Researcher: A methionine lies within a mostly helical site on our target, a transcriptional regulator. The binder is a nanobody, numbered sequentially along its chain rather than by an antibody scheme.

The target sequence is: MSNDLFRWRKQASADEWKRLASMAGTTVGYLNQIAYGFRRPSARKAEIIEVATRNFGAYQPVTKENLVFTIPRGKTA

The starting nanobody is: QLQLVESGGGLVQAGGSLRLSCTASGRLTYAGWFRQGPGKEREFVASIFGLDDFTYYADSVKGRFTISRDNAKNTLYLQMNSLKSEDTAVYYCAKSGRRLAIGESAEESSYDVWGKGTRVTVSS

The predicted pose of the binder on its target:
């Protein structure tokens, strides 16, 4: 399963990825877990990530709805 | 001598516009606007941070207010358009000496220097 953050990661440089993590108040490791589908962020963290990607402007922003409602990899209801 | 001085407040008709200014004696790398309406707690309005002028807005003002900064003049601005009576408040400029993440920029406790405020009254 891929989500908006995976798409964004594939377009971004390593430096941009680190900067996104810093702006969102989190780590590259946490963002990787979300982007690669191993973790679903809380609604608050998803909102902050959306705001960070909108501020970058270089790539299509992620949406908090996409991040919250995408089912994590290796997890079944 | 670190000081923040707000200006630009006043009386304005609903639907109108105002531009607030905040002049600092030093850099405004992590800065924001807060407001306190009659009988209300002070609330976050907008923040600007980093050298790239990244911004964050409270939902109640998004699309109507624009925060900006002139680094050469150490001045922070708040352009307020489509004003409503609920925008009536004392508006405060604040800055942080430390780096803020986006979520932190909406929290009063993240800011260590505050202006005295400028009053905005929106009449119908």
């Amino acid at each position: 399963m891929s989500n908006d953050l995976f798409r964004w990661r594939k377009q971004a440089s390593a430096d941009e990825w680190k900067r996104l993590a810093s702006m969102a108040g989190t780590t590259v490791g946490y963002l990787n877990q979300i982007a690669y589908g191993f973790r679903r962020p809380s609604a608050r963290k998803a909102e902050i990530i959306e705001v960070a990607t909108r501020n970058f402007g270089a790539y299509q922003p992620v949406t908090k709805e996409n991040l919250v409602f995408t089912i994590p990899r290796g997890k079944t209801a | 001598q670190l000081q923040l001085v707000e200006s630009g407040g006043g009386l304005v008709q609903a639907g109108g516009s105002l531009r607030l200014s905040c002049t600092a004696s030093g850099r405004l790398t992590y800065a924001g606007w807060f407001r306190q309406g009659p009988g209300k707690e002070r609330e976050f309005v907008a923040s600007i941070f980093g050298l790239d002028d990244f911004t964050y807005y409270a939902d109640s003002v998004k699309g109507r207010f624009t925060i900006s900064r002139d680094n050469a003049k150490n001045t922070l601005y708040l352009q307020m358009n489509s004003l409503k009576s609920e925008d009536t408040a004392v508006y405060y400029c604040a800055k942080s000496g430390r780096r803020l993440a986006i979520g932190e920029s909406a929290e009063e406790s993240s800011y260590d220097v505050w202006g005295k405020g400028t009053r905005v009254t929106v009449s119908s």

Modeller: That methionine is the target's Met23. Every structure and outcome I describe is a computed prediction, plausible but not verified by measurement.

Researcher: Would the p.Asp52Tyr + p.Gly103Trp mutant be preferred over the starting nanobody?

Modeller: No, the start is predicted to bind better and remains the running best. Binder Asp52, in CDR2, forms a salt bridge with target Arg19, while Gly103, in CDR3, grazes target Arg44 and Ile48. The mutant cannot be placed reliably. Lost charge or added bulk could be responsible.

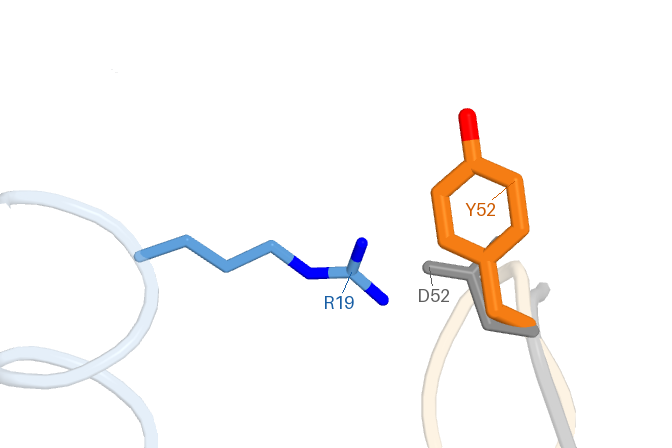
The p.Asp52Tyr swap overlaid on the earlier pose near target Arg19, with the old side chain gray, the new one orange and the target blue. These views use one predicted model apiece and draw its polar contacts as dashes; the text follows the consensus of the predictions, so the two can differ.

Researcher: Would ordering p.Leu51Pro + p.Ala101Asn give me a better binder?

Modeller: Yes, a better one is predicted, and it becomes the running best. Binder Ala101 only skims target Ser22 through Gly25, whereas the larger asparagine rests against Met23 and Gly25, where a helix ends. Neither residue at binder position 51 keeps a steady contact, but proline could shape CDR2, so either swap may contribute.

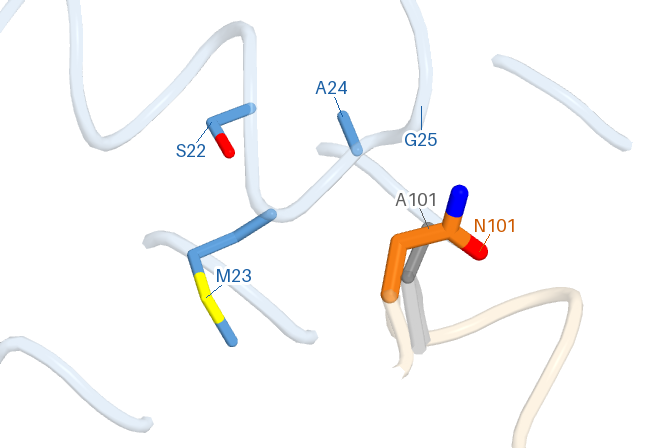
The p.Ala101Asn swap beside target Ser22, Met23, Ala24 and Gly25.

Researcher: Might p.Ile102Val be expected to bind more poorly?

Modeller: Yes, poorer binding is expected. Binder Ile102 makes a backbone-to-backbone hydrogen bond with target Met23 and nestles among Met23, Ile48, Val51 and Ala52. Valine, one carbon smaller, keeps the bond but loses the Met23 packing. Binder Phe49 also parts from Met23, and binder Phe54 from target Phe56, suggesting a looser fit in this design.

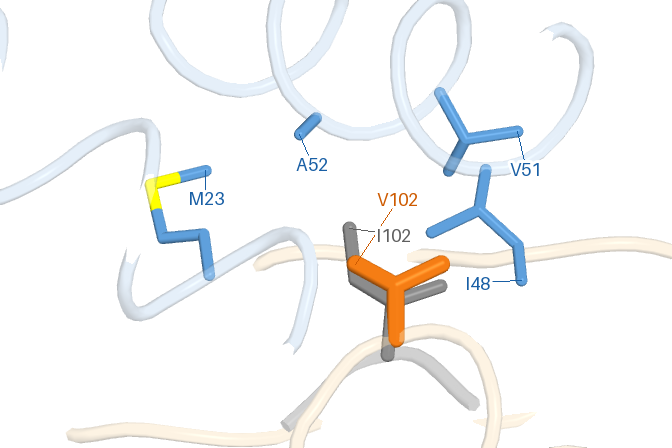
The p.Ile102Val swap among target Met23, Ile48, Val51 and Ala52.

Researcher: Is binding worse or better with p.Asp52Val?

Modeller: Far worse, by prediction, with no dependable binding arrangement. Valine has no charge to pair with target Arg19. This swap comes alone, so it suggests that the salt bridge matters.

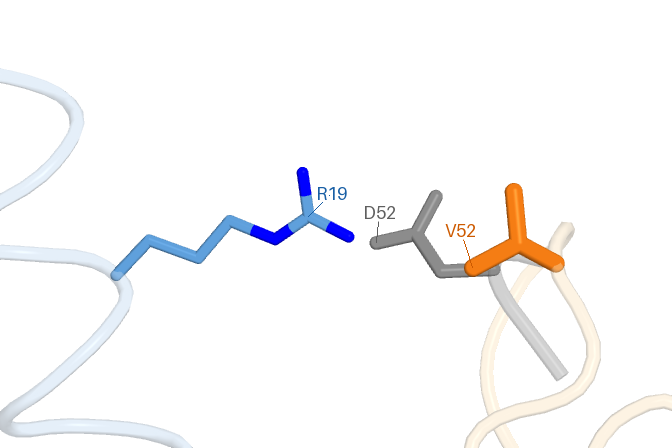
The p.Asp52Val swap beside target Arg19.

Researcher: Would p.Phe49Tyr be preferred over the running best?

Modeller: No, the running best should bind far better. Binder Phe49, in CDR2, lies against target Met23, and the mutant has no clear placement. Tyrosine adds only a hydroxyl, which may be too polar or too crowded beside that hydrophobic side chain.

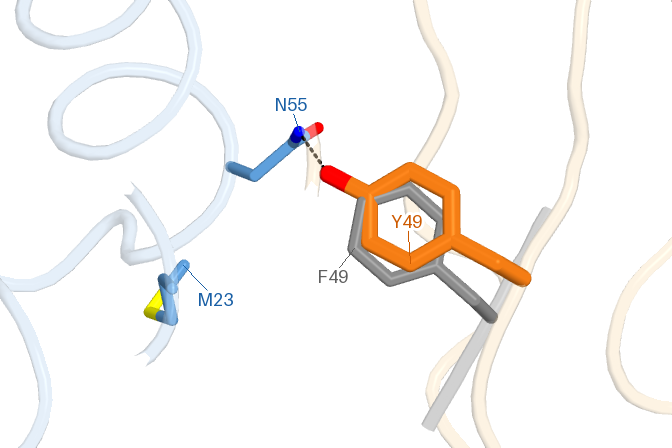
The p.Phe49Tyr swap near target Met23 and Asn55.

Researcher: Would p.Leu100Pro + p.Asn101Ala give me a better binder than I have now?

Modeller: No, a much worse one is predicted, and its position on the target is uncertain. It removes the asparagine that meets target Met23 and Gly25. Binder Leu100 has no lasting contact, but proline there could distort CDR3. The two effects cannot be separated.

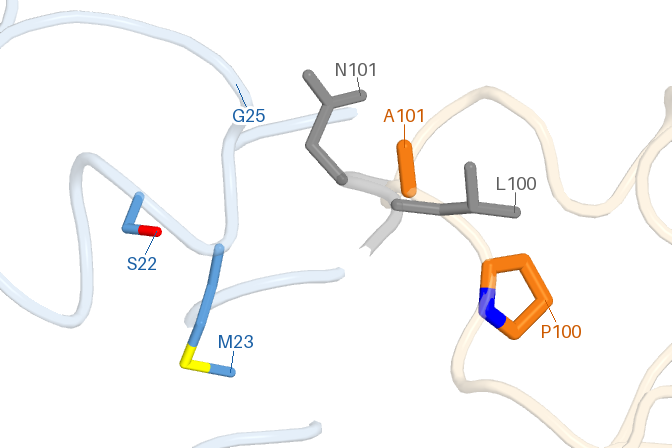
The p.Leu100Pro + p.Asn101Ala swaps near target Ser22, Met23 and Gly25.

Researcher: Might p.Asn101Phe bind more poorly?

Modeller: Yes, far poorer binding is expected. Binder Asn101 fits against target Met23 and Gly25, but no convincing complex emerges with phenylalanine. A large aromatic ring may not fit at the end of that helix.

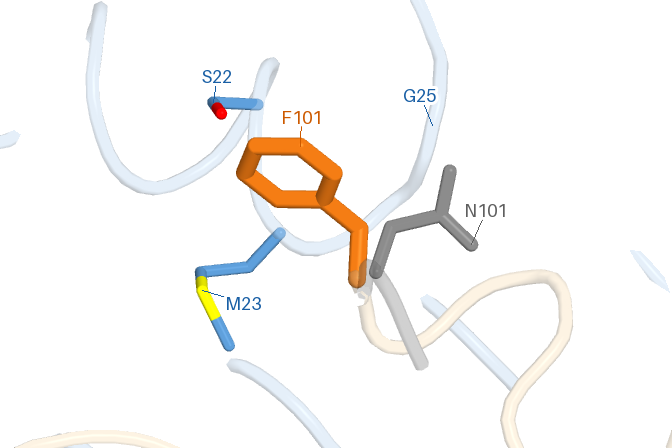
The p.Asn101Phe swap overlaid on the earlier pose near target Ser22, Met23 and Gly25.

Researcher: Is binding worse or better with p.Asp52Met + p.Phe54Leu?

Modeller: Worse, as modelled. The binder gives up both the charge that pairs with target Arg19 and the ring that covers target Met23, Asn55 and Phe56. The new contacts are unresolved, and either loss could explain the result.

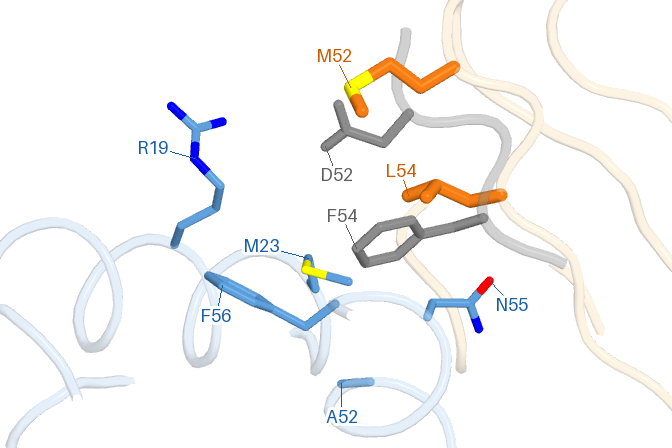
The p.Asp52Met + p.Phe54Leu swaps near target Arg19, Met23, Ala52, Asn55 and Phe56.

Researcher: Would p.Thr55His be preferred for engaging the target?

Modeller: No, neither is predicted to bind better, so threonine stays. Binder position 55 hydrogen-bonds to target Asn55 through its backbone, which histidine can also do. Binder Phe49 loses its contact with target Met23, at no evident cost here.

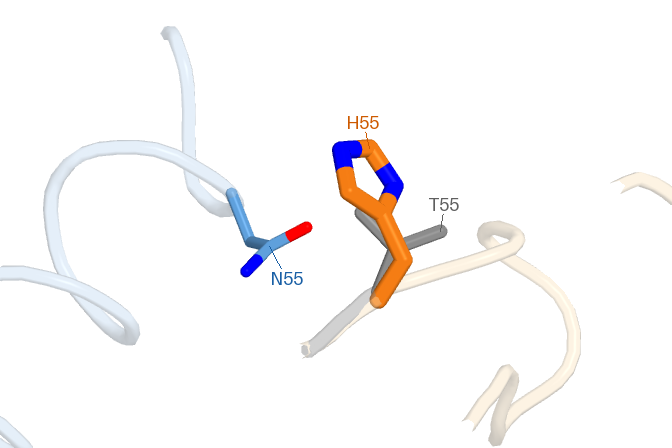
The p.Thr55His swap beside target Asn55.

Researcher: Would ordering p.Tyr30Asp get me a better binder?

Modeller: Yes, predicted binding improves, making this the running best. Binder position 30 is in CDR1, where neither tyrosine nor aspartate consistently reaches the target. The contacts do not explain the gain.

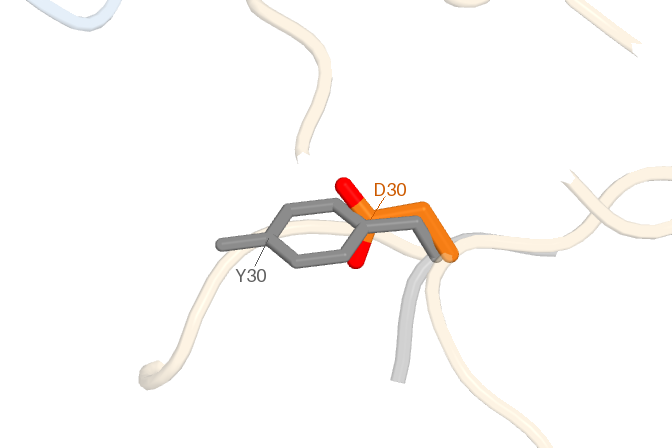
The p.Tyr30Asp swap, with no target residue close enough to draw.

Researcher: Should I expect poorer binding from p.Ile102Leu?

Modeller: Yes, much poorer binding is expected, without a settled pose. Leucine is the same size as isoleucine but branches farther from the backbone. That shape may suit neither the hydrophobic patch of target Met23, Ile48, Val51 and Ala52 nor the backbone bond to Met23.

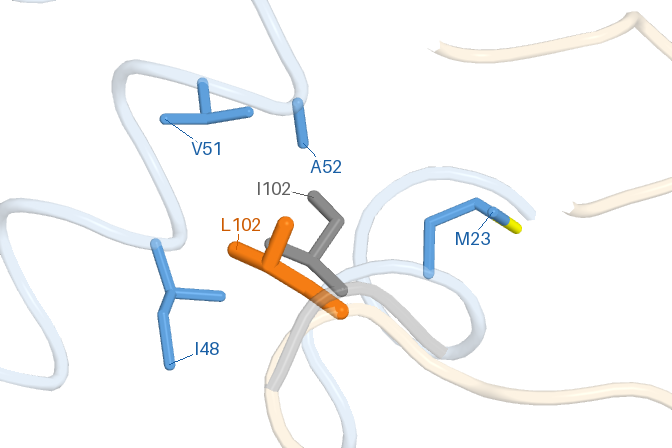
The p.Ile102Leu swap overlaid on the earlier pose among target Met23, Ile48, Val51 and Ala52.

Researcher: On the present running best, is binding worse or better with p.Ile102Val?

Modeller: Better, by prediction, and valine is carried forward. It keeps the backbone bond to target Met23 and the contacts with Ile48, Val51 and Ala52. Its packing against Met23 goes, as does that of binder Asn101 against target Gly25, so the contacts offer no reason for the gain. The same swap was unfavorable before the binder acquired Asp30, so its effect appears to depend on context.

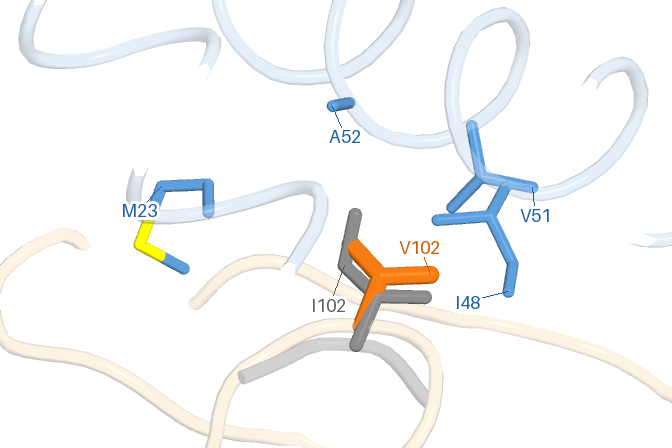
The p.Ile102Val swap beside target Met23, Ile48, Val51 and Ala52.

Researcher: Would p.Gly103Ile be preferred over that design?

Modeller: Yes, it is predicted to bind far better and becomes the running best. Glycine only brushes target Arg44 and Ile48, while isoleucine lies along the helix against Glu47, Ile48 and Val51. It probably buries nonpolar surface that glycine leaves uncovered.

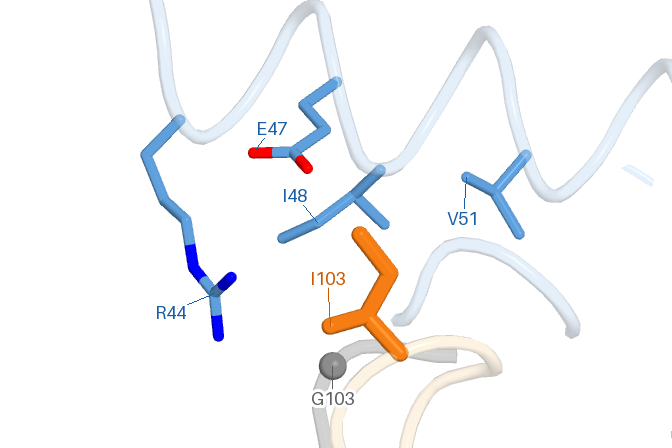
The p.Gly103Ile swap near target Arg44, Glu47, Ile48 and Val51.

Researcher: Would ordering p.Thr55Asn give me a better binder?

Modeller: No, an equivalent one is expected, and threonine is kept. The binder's backbone hydrogen bond to target Asn55 persists, as with histidine, so this side chain seems to matter little.

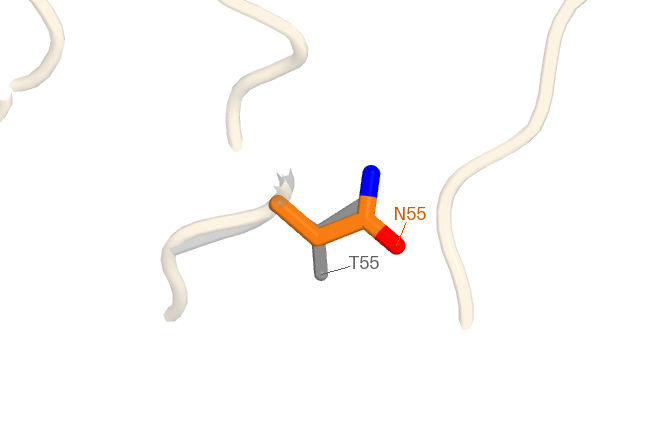
The p.Thr55Asn swap, with no target residue drawn.

Researcher: Might p.Val102Ile + p.Glu107Arg bind more poorly?

Modeller: No, predicted binding is similar, and the running best stands. Isoleucine regains packing with target Met23 and keeps valine's current contacts with Val51, Ala52 and Asn55. In CDR3, binder Glu107 has a salt bridge to target Arg44, which the swap replaces with two neighboring positive charges. A gain and a loss may cancel, or both may be small.

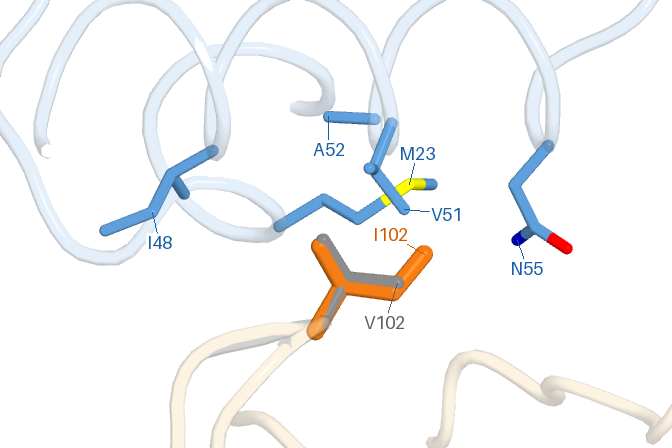
The p.Val102Ile swap among target Met23, Ile48, Val51, Ala52 and Asn55.

Researcher: Is binding worse or better with p.Pro51Glu?

Modeller: Neither; computed binding is about the same, so proline stays. Binder Pro51 has only a glancing contact with target Ser22, and glutamate finds no regular partner, as fits a position at the rim of the interface.

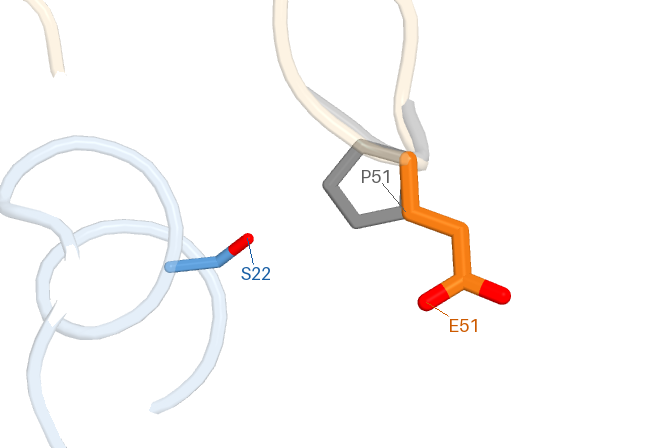
The p.Pro51Glu swap near target Ser22.

Researcher: Which design comes out best overall?

Modeller: The one carrying p.Tyr30Asp + p.Leu51Pro + p.Ala101Asn + p.Ile102Val + p.Gly103Ile. It is predicted to bind far better than the start, with a confidently modelled interface.

Its sequence is: QLQLVESGGGLVQAGGSLRLSCTASGRLTDAGWFRQGPGKEREFVASIFGPDDFTYYADSVKGRFTISRDNAKNTLYLQMNSLKSEDTAVYYCAKSGRRLNVIESAEESSYDVWGKGTRVTVSS

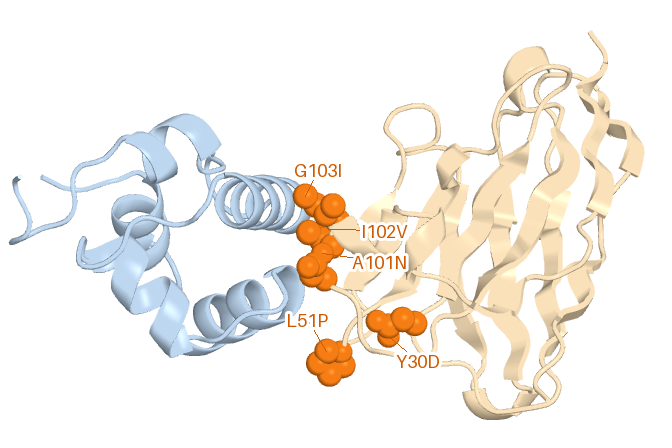
The whole final complex, with the target pale blue, the binder pale orange and side chains that differ from the start as orange spheres.

Researcher: What does this target want from a binder?

Modeller: The predictions favor branched hydrophobic side chains in CDR3 against the target helix running through Glu47, Ile48, Val51 and Ala52. That means isoleucine at binder position 103, and valine or isoleucine, depending on context, at 102, whose backbone bonds to target Met23. Beside them, a compact asparagine suits 101, where it finally meets target Ala24 and Ile48.

In CDR2, they favor Asp52 paired with target Arg19, and the rings of binder Phe49 and Phe54 around target Met23. Binder Tyr56 covers target Val51 and Asn55, and binder Glu107 pairs with target Arg44, though neither contribution is isolated. Binder Asp30 is favored for reasons unseen, while positions 51 and 55 tolerate some variety.

The predictions argue against removing the binder's charge at 52, adding a hydroxyl at 49, or placing phenylalanine at 101 or leucine at 102. Proline at 100 and tryptophan at 103 are also suspect, though each appears only alongside another swap.